# Designing a minibinder for a transglutaminase-like protein

The target is a transglutaminase-like superfamily protein.

Target sequence: MSLEFLNIANLLTKNQTLNQKIITLFYTVRDIPYGNIGSRNAIDVYKQNKGTCSGKHALLKELYVAIGVEVKEFIVMHSFNEIGVDFPKKVQQILDNTNIVDPHNFIKIKVNNQWLTIDATWNLQLKQFNFPINEIWNGNKSMPISVKCTNEVYETTQPEKLKKELIQKLPKKVQNQRLLFLKECTKWLDSV

Starting binder: DDDDDDENLTIEEIIHLAWHARSLMRSLEEAIEQGDIEAAEEIYPFADNALSIIYRALRRAAQ

In silico complex, binder last:
Amino acid sequence: MSLEFLNIANLLTKNQTLNQKIITLFYTVRDIPYGNIGSRNAIDVYKQNKGTCSGKHALLKELYVAIGVEVKEFIVMHSFNEIGVDFPKKVQQILDNTNIVDPHNFIKIKVNNQWLTIDATWNLQLKQFNFPINEIWNGNKSMPISVKCTNEVYETTQPEKLKKELIQKLPKKVQNQRLLFLKECTKWLDSV
Amino acid sequence: DDDDDDENLTIEEIIHLAWHARSLMRSLEEAIEQGDIEAAEEIYPFADNALSIIYRALRRAAQ
């Protein structure tokens, strides 16, 4: 148990019931602006107030673990070409030329002896661009995964190791175009 | 000890609470725009709690 994440969780959820704490922490992490900061470290995401699905879910997992909630970590393969987002022309051109496959992080948490799917990837300001945001959650049901899922889903205790392995299996050109896409997407999202 | 934490918050902790409160207010606004009054009523106490903590912390810091 990390004292640092316990202190953060307590700051954000003071005087709340466990169920209220669970909801509060979802909204906190969900609305951290989406963007690539070069780190997937949970504390960096919190301190810089920015992260991708990888770092945001690492942070959410640490916060949930700190308040005694059981967490399982998952990866699902998806294509950004199928997500339905209104990308600007510069970003869309990358998608038009290459199928950008990406391993997507999400988690499940145990609430009332049931495992609920949690996906806090997209911040609410991105609604204007048709991101598939989990806008409202009351804590009693699974939410949809925030990408167009394939059947390629993995439970893992080492999600970053698995993501690296999955990315390395892609053709080198696709790997390079994926990095370009993420960089240009972050530039765009920083400007909005 | 823990009960006094919001009275002795650092400026950085207050900033993070402010970011949190802003996100809750955005969620509340969105629920209202969708006409989902039930969701808005569920979100409101979270926003109120965050703002209350900020208010108490700011008053303490101004001393």
């Amino acid at each position: 148990m990390s004292l640092e994440f316990l202190n953060i969780a307590n700051l954000l959820t003071k005087n709340q019931t466990l169920n209220q704490k669970i909801i509060t922490l979802f909204y906190t992490v969900r609305d951290i602006p989406y963007g690539n900061i070069g780190s997937r470290n949970a504390i960096d995401v919190y301190k810089q107030n920015k992260g991708t699905c990888s770092g945001k879910h690492a942070l959410l997992k640490e916060l949930y673990v700190a308040i005694g909630v059981e967490v399982k970590e998952f990866i699902v393969m998806h294509s950004f070409n199928e997500i339905g987002v209104d990308f600007p022309k510069k970003v869309q051109q990358i998608l038009d030329n290459t199928n950008i496959v990406d391993p997507h992080n999400f988690i499940k948490i145990k609430v009332n002896n049931q495992w609920l799917t949690i996906d806090a990837t997209w911040n609410l300001q991105l609604k204007q661009f048709n991101f598939p945001i989990n806008e409202i959650w009351n804590g009693n049901k699974s939410m949809p995964i925030s990408v167009k899922c394939t059947n390629e889903v993995y439970e893992t205790t080492q999600p970053e190791k698995l993501k690296k392995e999955l990315i390395q299996k892609l053709p080198k050109k696709v790997q390079n175009q994926r990095l370009l896409f993420l960089k240009e997407c972050t530039k765009w999202l920083d400007s909005v | 000890d823990d009960d006094d934490d919001d009275e002795n918050l650092t400026i950085e902790e207050i900033i993070h609470l402010a970011w949190h409160a802003r996100s809750l207010m955005r969620s509340l606004e969105e629920a209202i725009e969708q006409g989902d009054i039930e969701a808005a009523e569920e979100i409101y106490p979270f926003a109120d709690n965050a703002l209350s903590i900020i208010y108490r912390a700011l008053r303490r810091a101004a001393q």

Every structure and every change in binding described here is a computer prediction, with no laboratory measurement behind it.

## The two helices and the loop between them

Step 1. What does I53R do in the binder's second helix?

Prediction: It is expected to help greatly. Isoleucine only grazes target L11 and K14, whereas arginine lies against K14 and hydrogen-bonds to the backbone of L11. A long side chain that donates hydrogen bonds seems to suit this spot, although neighbouring contacts also shift. This variant becomes the parent sequence, the design on which new mutations are made.

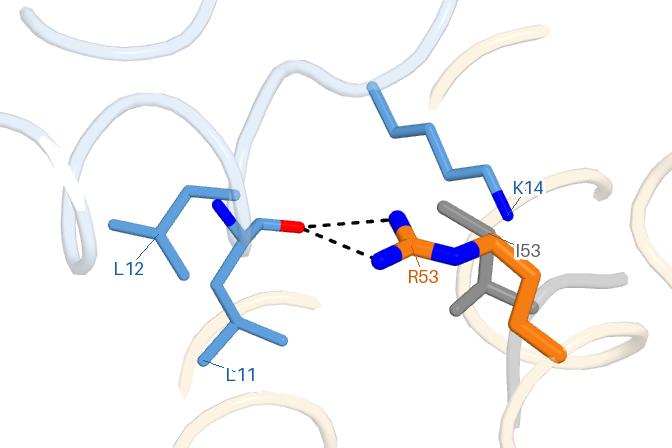
I53R near target L11, L12 and K14, with the old side chain in gray, the new one in orange and target residues in blue. Dashes in these pictures mark polar contacts in a single prediction; the discussion ignores those that don't recur across predictions.

Step 2. How does the binder take W19H, in its first helix?

Prediction: The variant is a far poorer predicted binder. Both rings rest on target N49, but histidine offers less surface, and binder R26 loses its salt bridge to target D31. Either change might contribute. The parent sequence keeps W19.

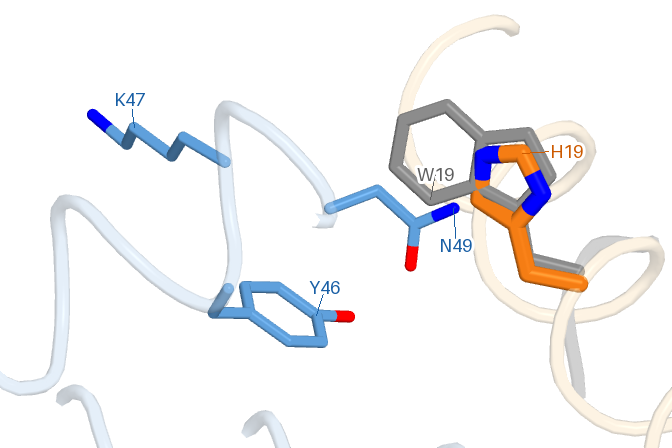
W19H beside target Y46, K47 and N49.

Step 3. What about R26L, two turns further along?

Prediction: This mutation is predicted to weaken binding sharply. Leucine still leans on target Q125 but cannot replace arginine's salt bridge to target D31, which suggests that the charge matters. R26 stays.

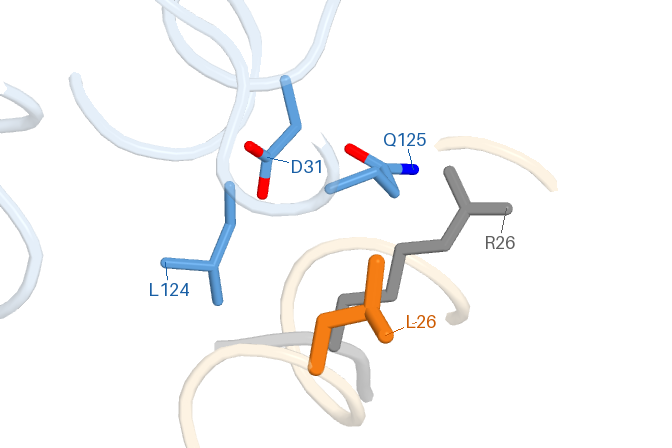
R26L among target D31, L124 and Q125.

Step 4. Does D36L, in the loop joining the helices, change anything?

Prediction: Binding is expected to stay about the same. Aspartate hardly reaches target I136, while leucine settles against it. The hydrophobic pairing is chemically sensible but brings no evident gain, and the mutation is dropped.

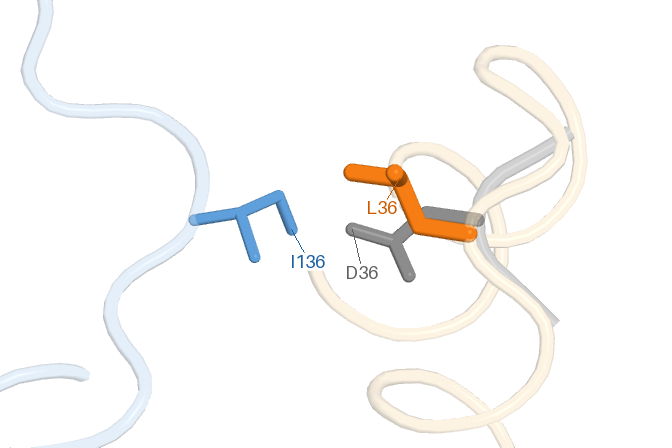
D36L next to target I136.

## The first helix and its surroundings

Step 5. What follows from S23A, in the middle of the first helix?

Prediction: Alanine gives a better predicted binder. Both residues merely brush target Y27, T28 and D31, so their own contacts explain little, though binder L24 now meets target T24. Alanine may steady the helix or fit a tight space without a hydroxyl to satisfy. S23A joins the parent sequence.

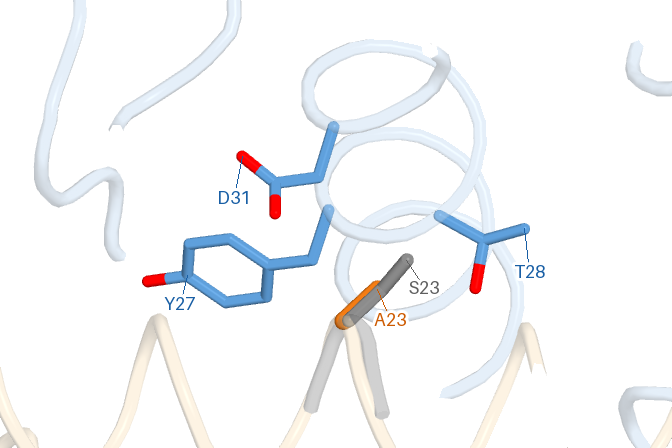
S23A facing target Y27, T28 and D31.

Step 6. How do E7Q, H16V, E33W and R53H fare together?

Prediction: They are expected to hurt badly. In the parent sequence, binder E7 forms a salt bridge with target K14, H16 and R53 hydrogen-bond to the backbones of target Y46 and L11 respectively, and E33 has no lasting partner. The variant cannot be placed reliably on the target, and no single mutation can be blamed. None is kept.

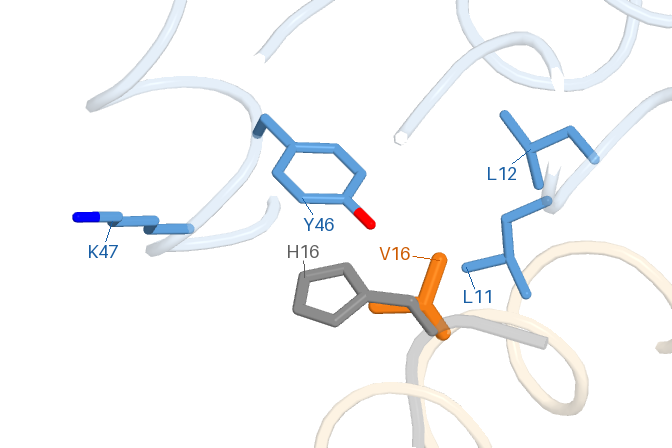
H16V, one of this step's mutations, near target L11, L12, Y46 and K47.

Step 7. What happens with Q34H, at the end of the first helix?

Prediction: It is predicted to weaken binding. Glutamine and histidine both hydrogen-bond to target E135, so the contacts leave the loss unexplained. Perhaps the flexible amide makes that bond more comfortably than a ring does. Q34 remains.

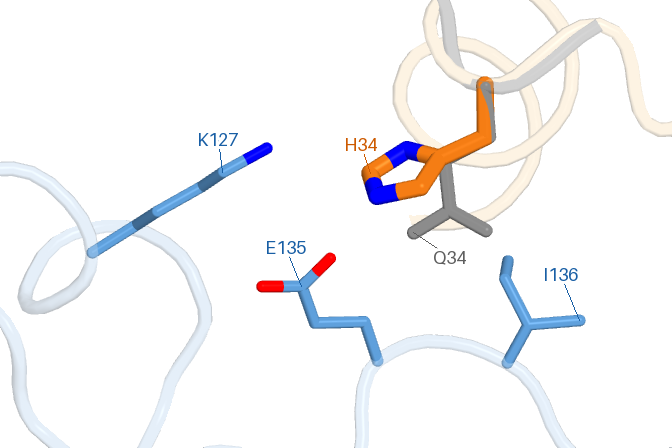
Q34H near target K127, E135 and I136.

Step 8. What does W19H do now that the binder carries A23?

Prediction: Once again it is expected to hurt severely. Tryptophan rests on target N49, while the histidine variant has no trustworthy bound arrangement to inspect. The parent sequence is unchanged.

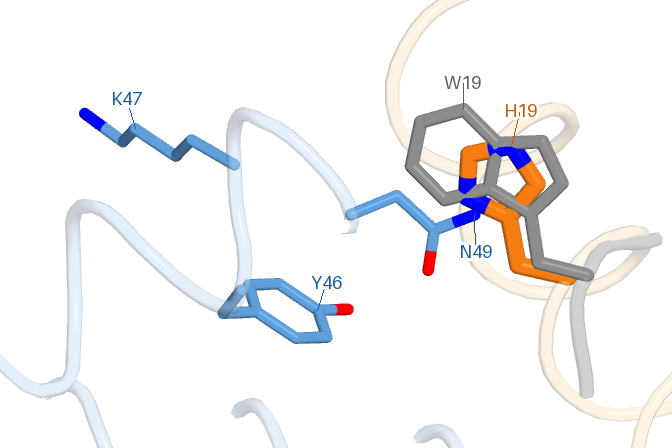
W19H, overlaid on the parent's pose, with target Y46, K47 and N49.

## The second helix and the charged contacts

Step 9. What is the combined effect of R22Q, S27A, F46W and R53I?

Prediction: Predicted binding hardly moves. Position 22 loses a faint touch on target N49. A27 still lies against target Y27 but lacks serine's hydrogen bond to target R30, and I53 meets target K14 without arginine's backbone bond. W46 covers target Q20, I23 and T24, where phenylalanine covers Q16, Q20 and T24.

Gains may be offsetting losses, but R53 is evidently dispensable in this combination. The set is not adopted.

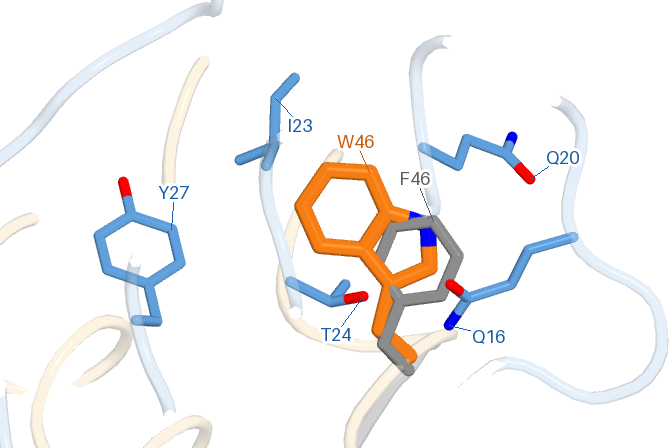
F46W against target Q16, Q20, I23, T24 and Y27.

Step 10. And N49Y, in the binder's second helix?

Prediction: No real change in binding is expected. Asparagine only skims target K14, while the longer tyrosine hydrogen-bonds to target N15. Meanwhile K14 trades salt bridges with binder D4 and E7 for one with D6, so the result looks more like a reshuffle than a gain. The binder keeps N49.

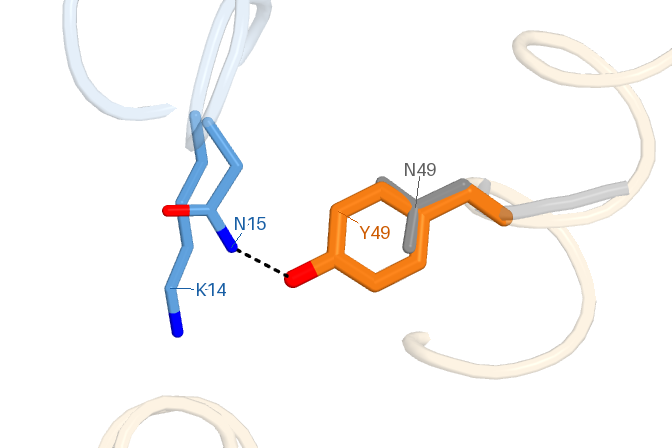
N49Y beside target K14 and N15.

Step 11. Where do A23S, E30R, F46M and R53I lead?

Prediction: Together they make a much poorer predicted binder. Binder E30 pairs with target K127 but sits near the like-charged target E135. Arginine reverses this, pairing with E135 and crowding K127, so either charge meets some repulsion. S23 adds hydrogen bonds to target D31 and the Y27 backbone, M46 shifts from target Q16 to I23, and I53 gives up the bond to target L11.

Undoing both earlier gains may contribute, but the effects cannot be separated. All are discarded.

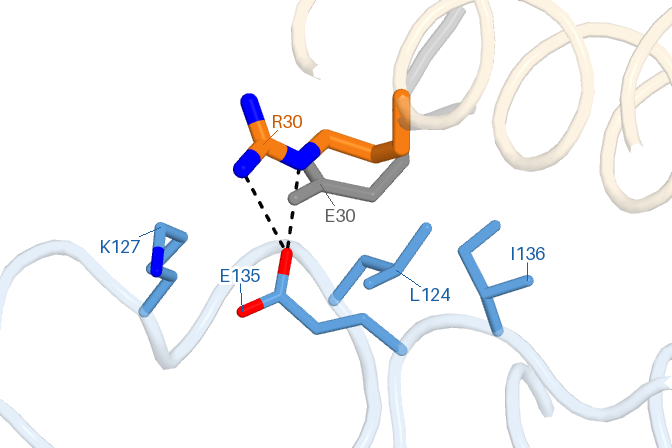
E30R among target L124, K127, E135 and I136.

Step 12. What does F46M do alone?

Prediction: It is expected neither to help nor to hurt. Methionine keeps target Q20 and T24 and exchanges Q16 for I23, so this patch seems to accept a flexible hydrophobic chain as readily as a ring. That makes F46M an unlikely sole cause of the previous loss. F46 stays for now.

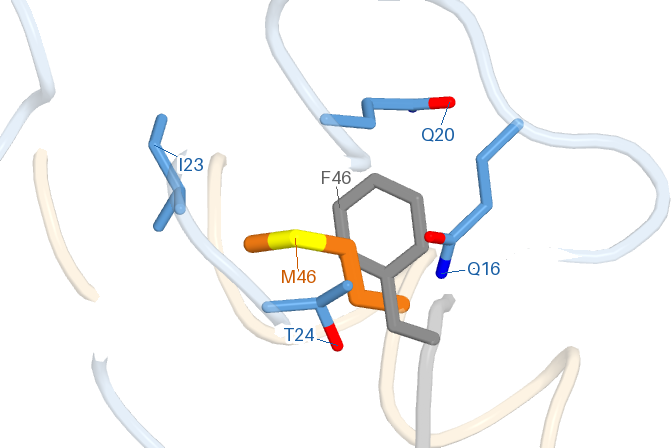
F46M against target Q16, Q20, I23 and T24.

Step 13. How does the first helix respond to R26D?

Prediction: The mutation is predicted to weaken binding drastically. Arginine forms a salt bridge with target D31 and a hydrogen bond to target Q125, while the aspartate variant finds no dependable pose. An acid would probably repel D31, and the leucine result also points to a need for positive charge. R26 is retained.

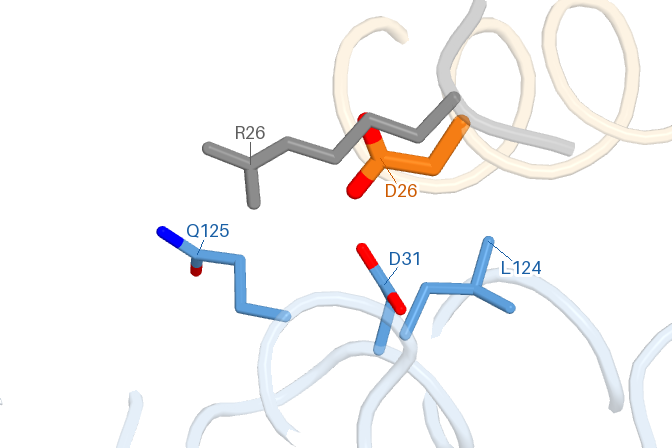
R26D, overlaid on the parent's pose, with target D31, L124 and Q125.

## Across both helices and the acidic tail

Step 14. What comes of combining W19H, E30A, F46W and S52G?

Prediction: The combination is expected to help. H19 rests on target N49 as tryptophan does. A30 touches only target L124, shedding glutamate's contacts with K127, E135 and I136, including both the salt bridge and the repulsion. W46 lies across target Q20, I23 and T24, and position 52 has no steady contact before or after.

Removing a charge from a mixed patch might help, as might the larger ring at 46, but neither is tested alone. W19H, so costly by itself in the predictions, is tolerated here for reasons the contacts do not reveal. All four enter the parent sequence.

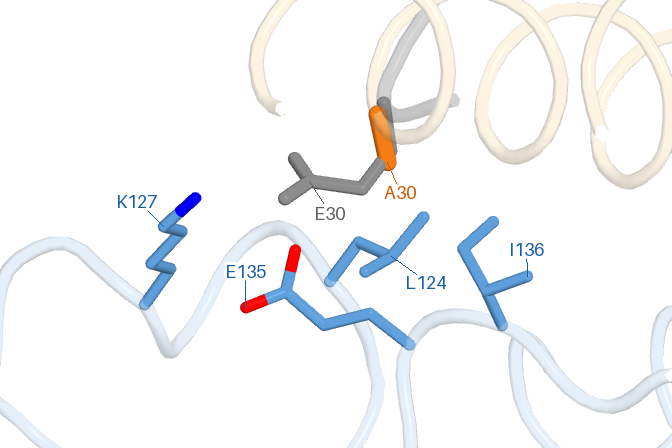
E30A among target L124, K127, E135 and I136.

Step 15. Does H16F, early in the first helix, make a difference?

Prediction: The variant is about as good a predicted binder as its parent. Histidine lies against target Y46, and phenylalanine reaches target K47 as well. Either ring seems adequate, and H16 stays.

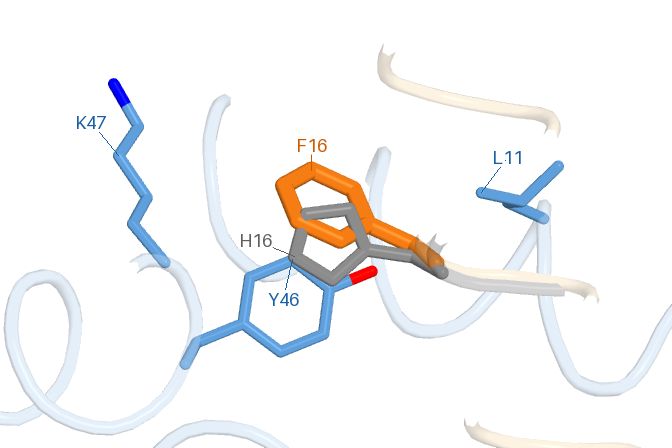
H16F near target L11, Y46 and K47.

Step 16. What does E7P do in the binder's acidic N-terminal tail?

Prediction: Binding is predicted to be essentially unchanged. Proline gives up glutamate's salt bridge to target K14, but binder D5 gains a backbone hydrogen bond to that lysine. The tail appears to have interchangeable ways of meeting K14. E7 is kept.

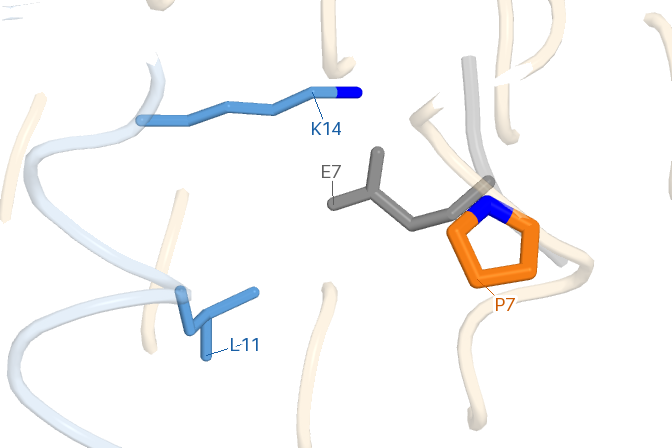
E7P near target L11 and K14.

Step 17. What is the effect of A23L?

Prediction: Leucine is expected to hurt a great deal. Alanine lightly touches target Y27, T28, R30 and D31, and with leucine no credible pose emerges. Those light touches probably mark a narrow gap with no room for a branched side chain. A23 remains.

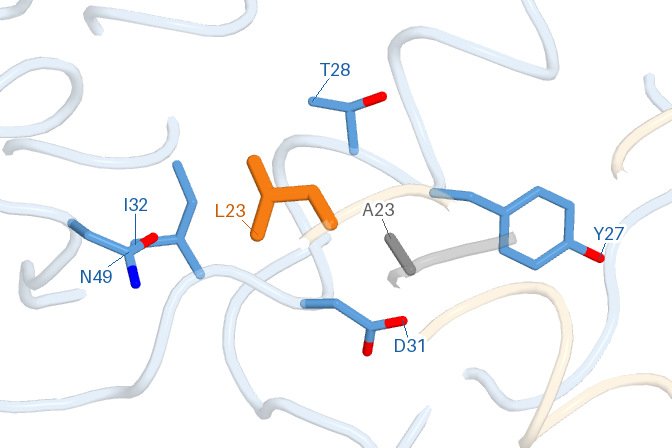
A23L facing target Y27, T28, D31, I32 and N49.

## The whole interface

The best design comes from step 14 and carries W19H, S23A, E30A, F46W, S52G and I53R. It is a far better predicted binder than the starting design, and its interface is modelled with confidence.

Final binder: DDDDDDENLTIEEIIHLAHHARALMRSLEAAIEQGDIEAAEEIYPWADNALGRIYRALRRAAQ

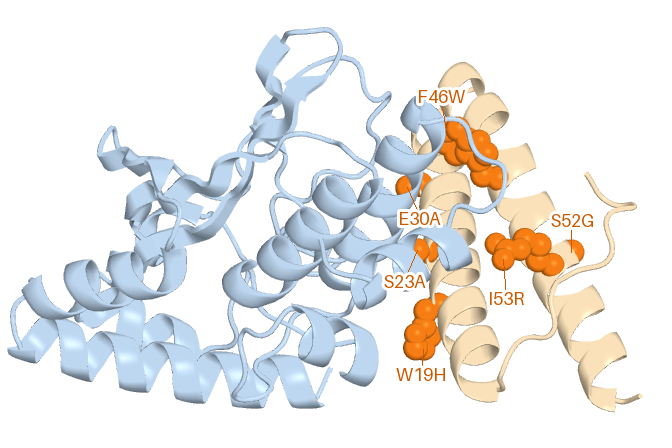
The final complex, with the target in pale blue, the binder in pale orange and side chains that differ from the start as orange spheres.

Along the binder's first helix, the predictions favor arginine at 26, facing target D31 and Q125, a small alanine at 23, and glutamine over histidine at 34, facing target E135. Binder H20 hydrogen-bonds to target T28 and the L12 backbone, and L24 and S27 lie against target Y27, although none of these is tested alone. Alanine at 30, beside the target's mixed charges, has support only in combination.

On the second helix, the predictions favor arginine at 53, reaching the backbone of target L11, though other mutations may make up for its loss. They accept several large hydrophobic side chains at 46, over target Q20, I23 and T24. Extra contacts from binder positions 16, 36 and 49 bring no predicted gain.

The changes they disfavor most are leucine or aspartate at 26, bulk at 23, and histidine in place of W19 without the mutations that accompany it in the final design.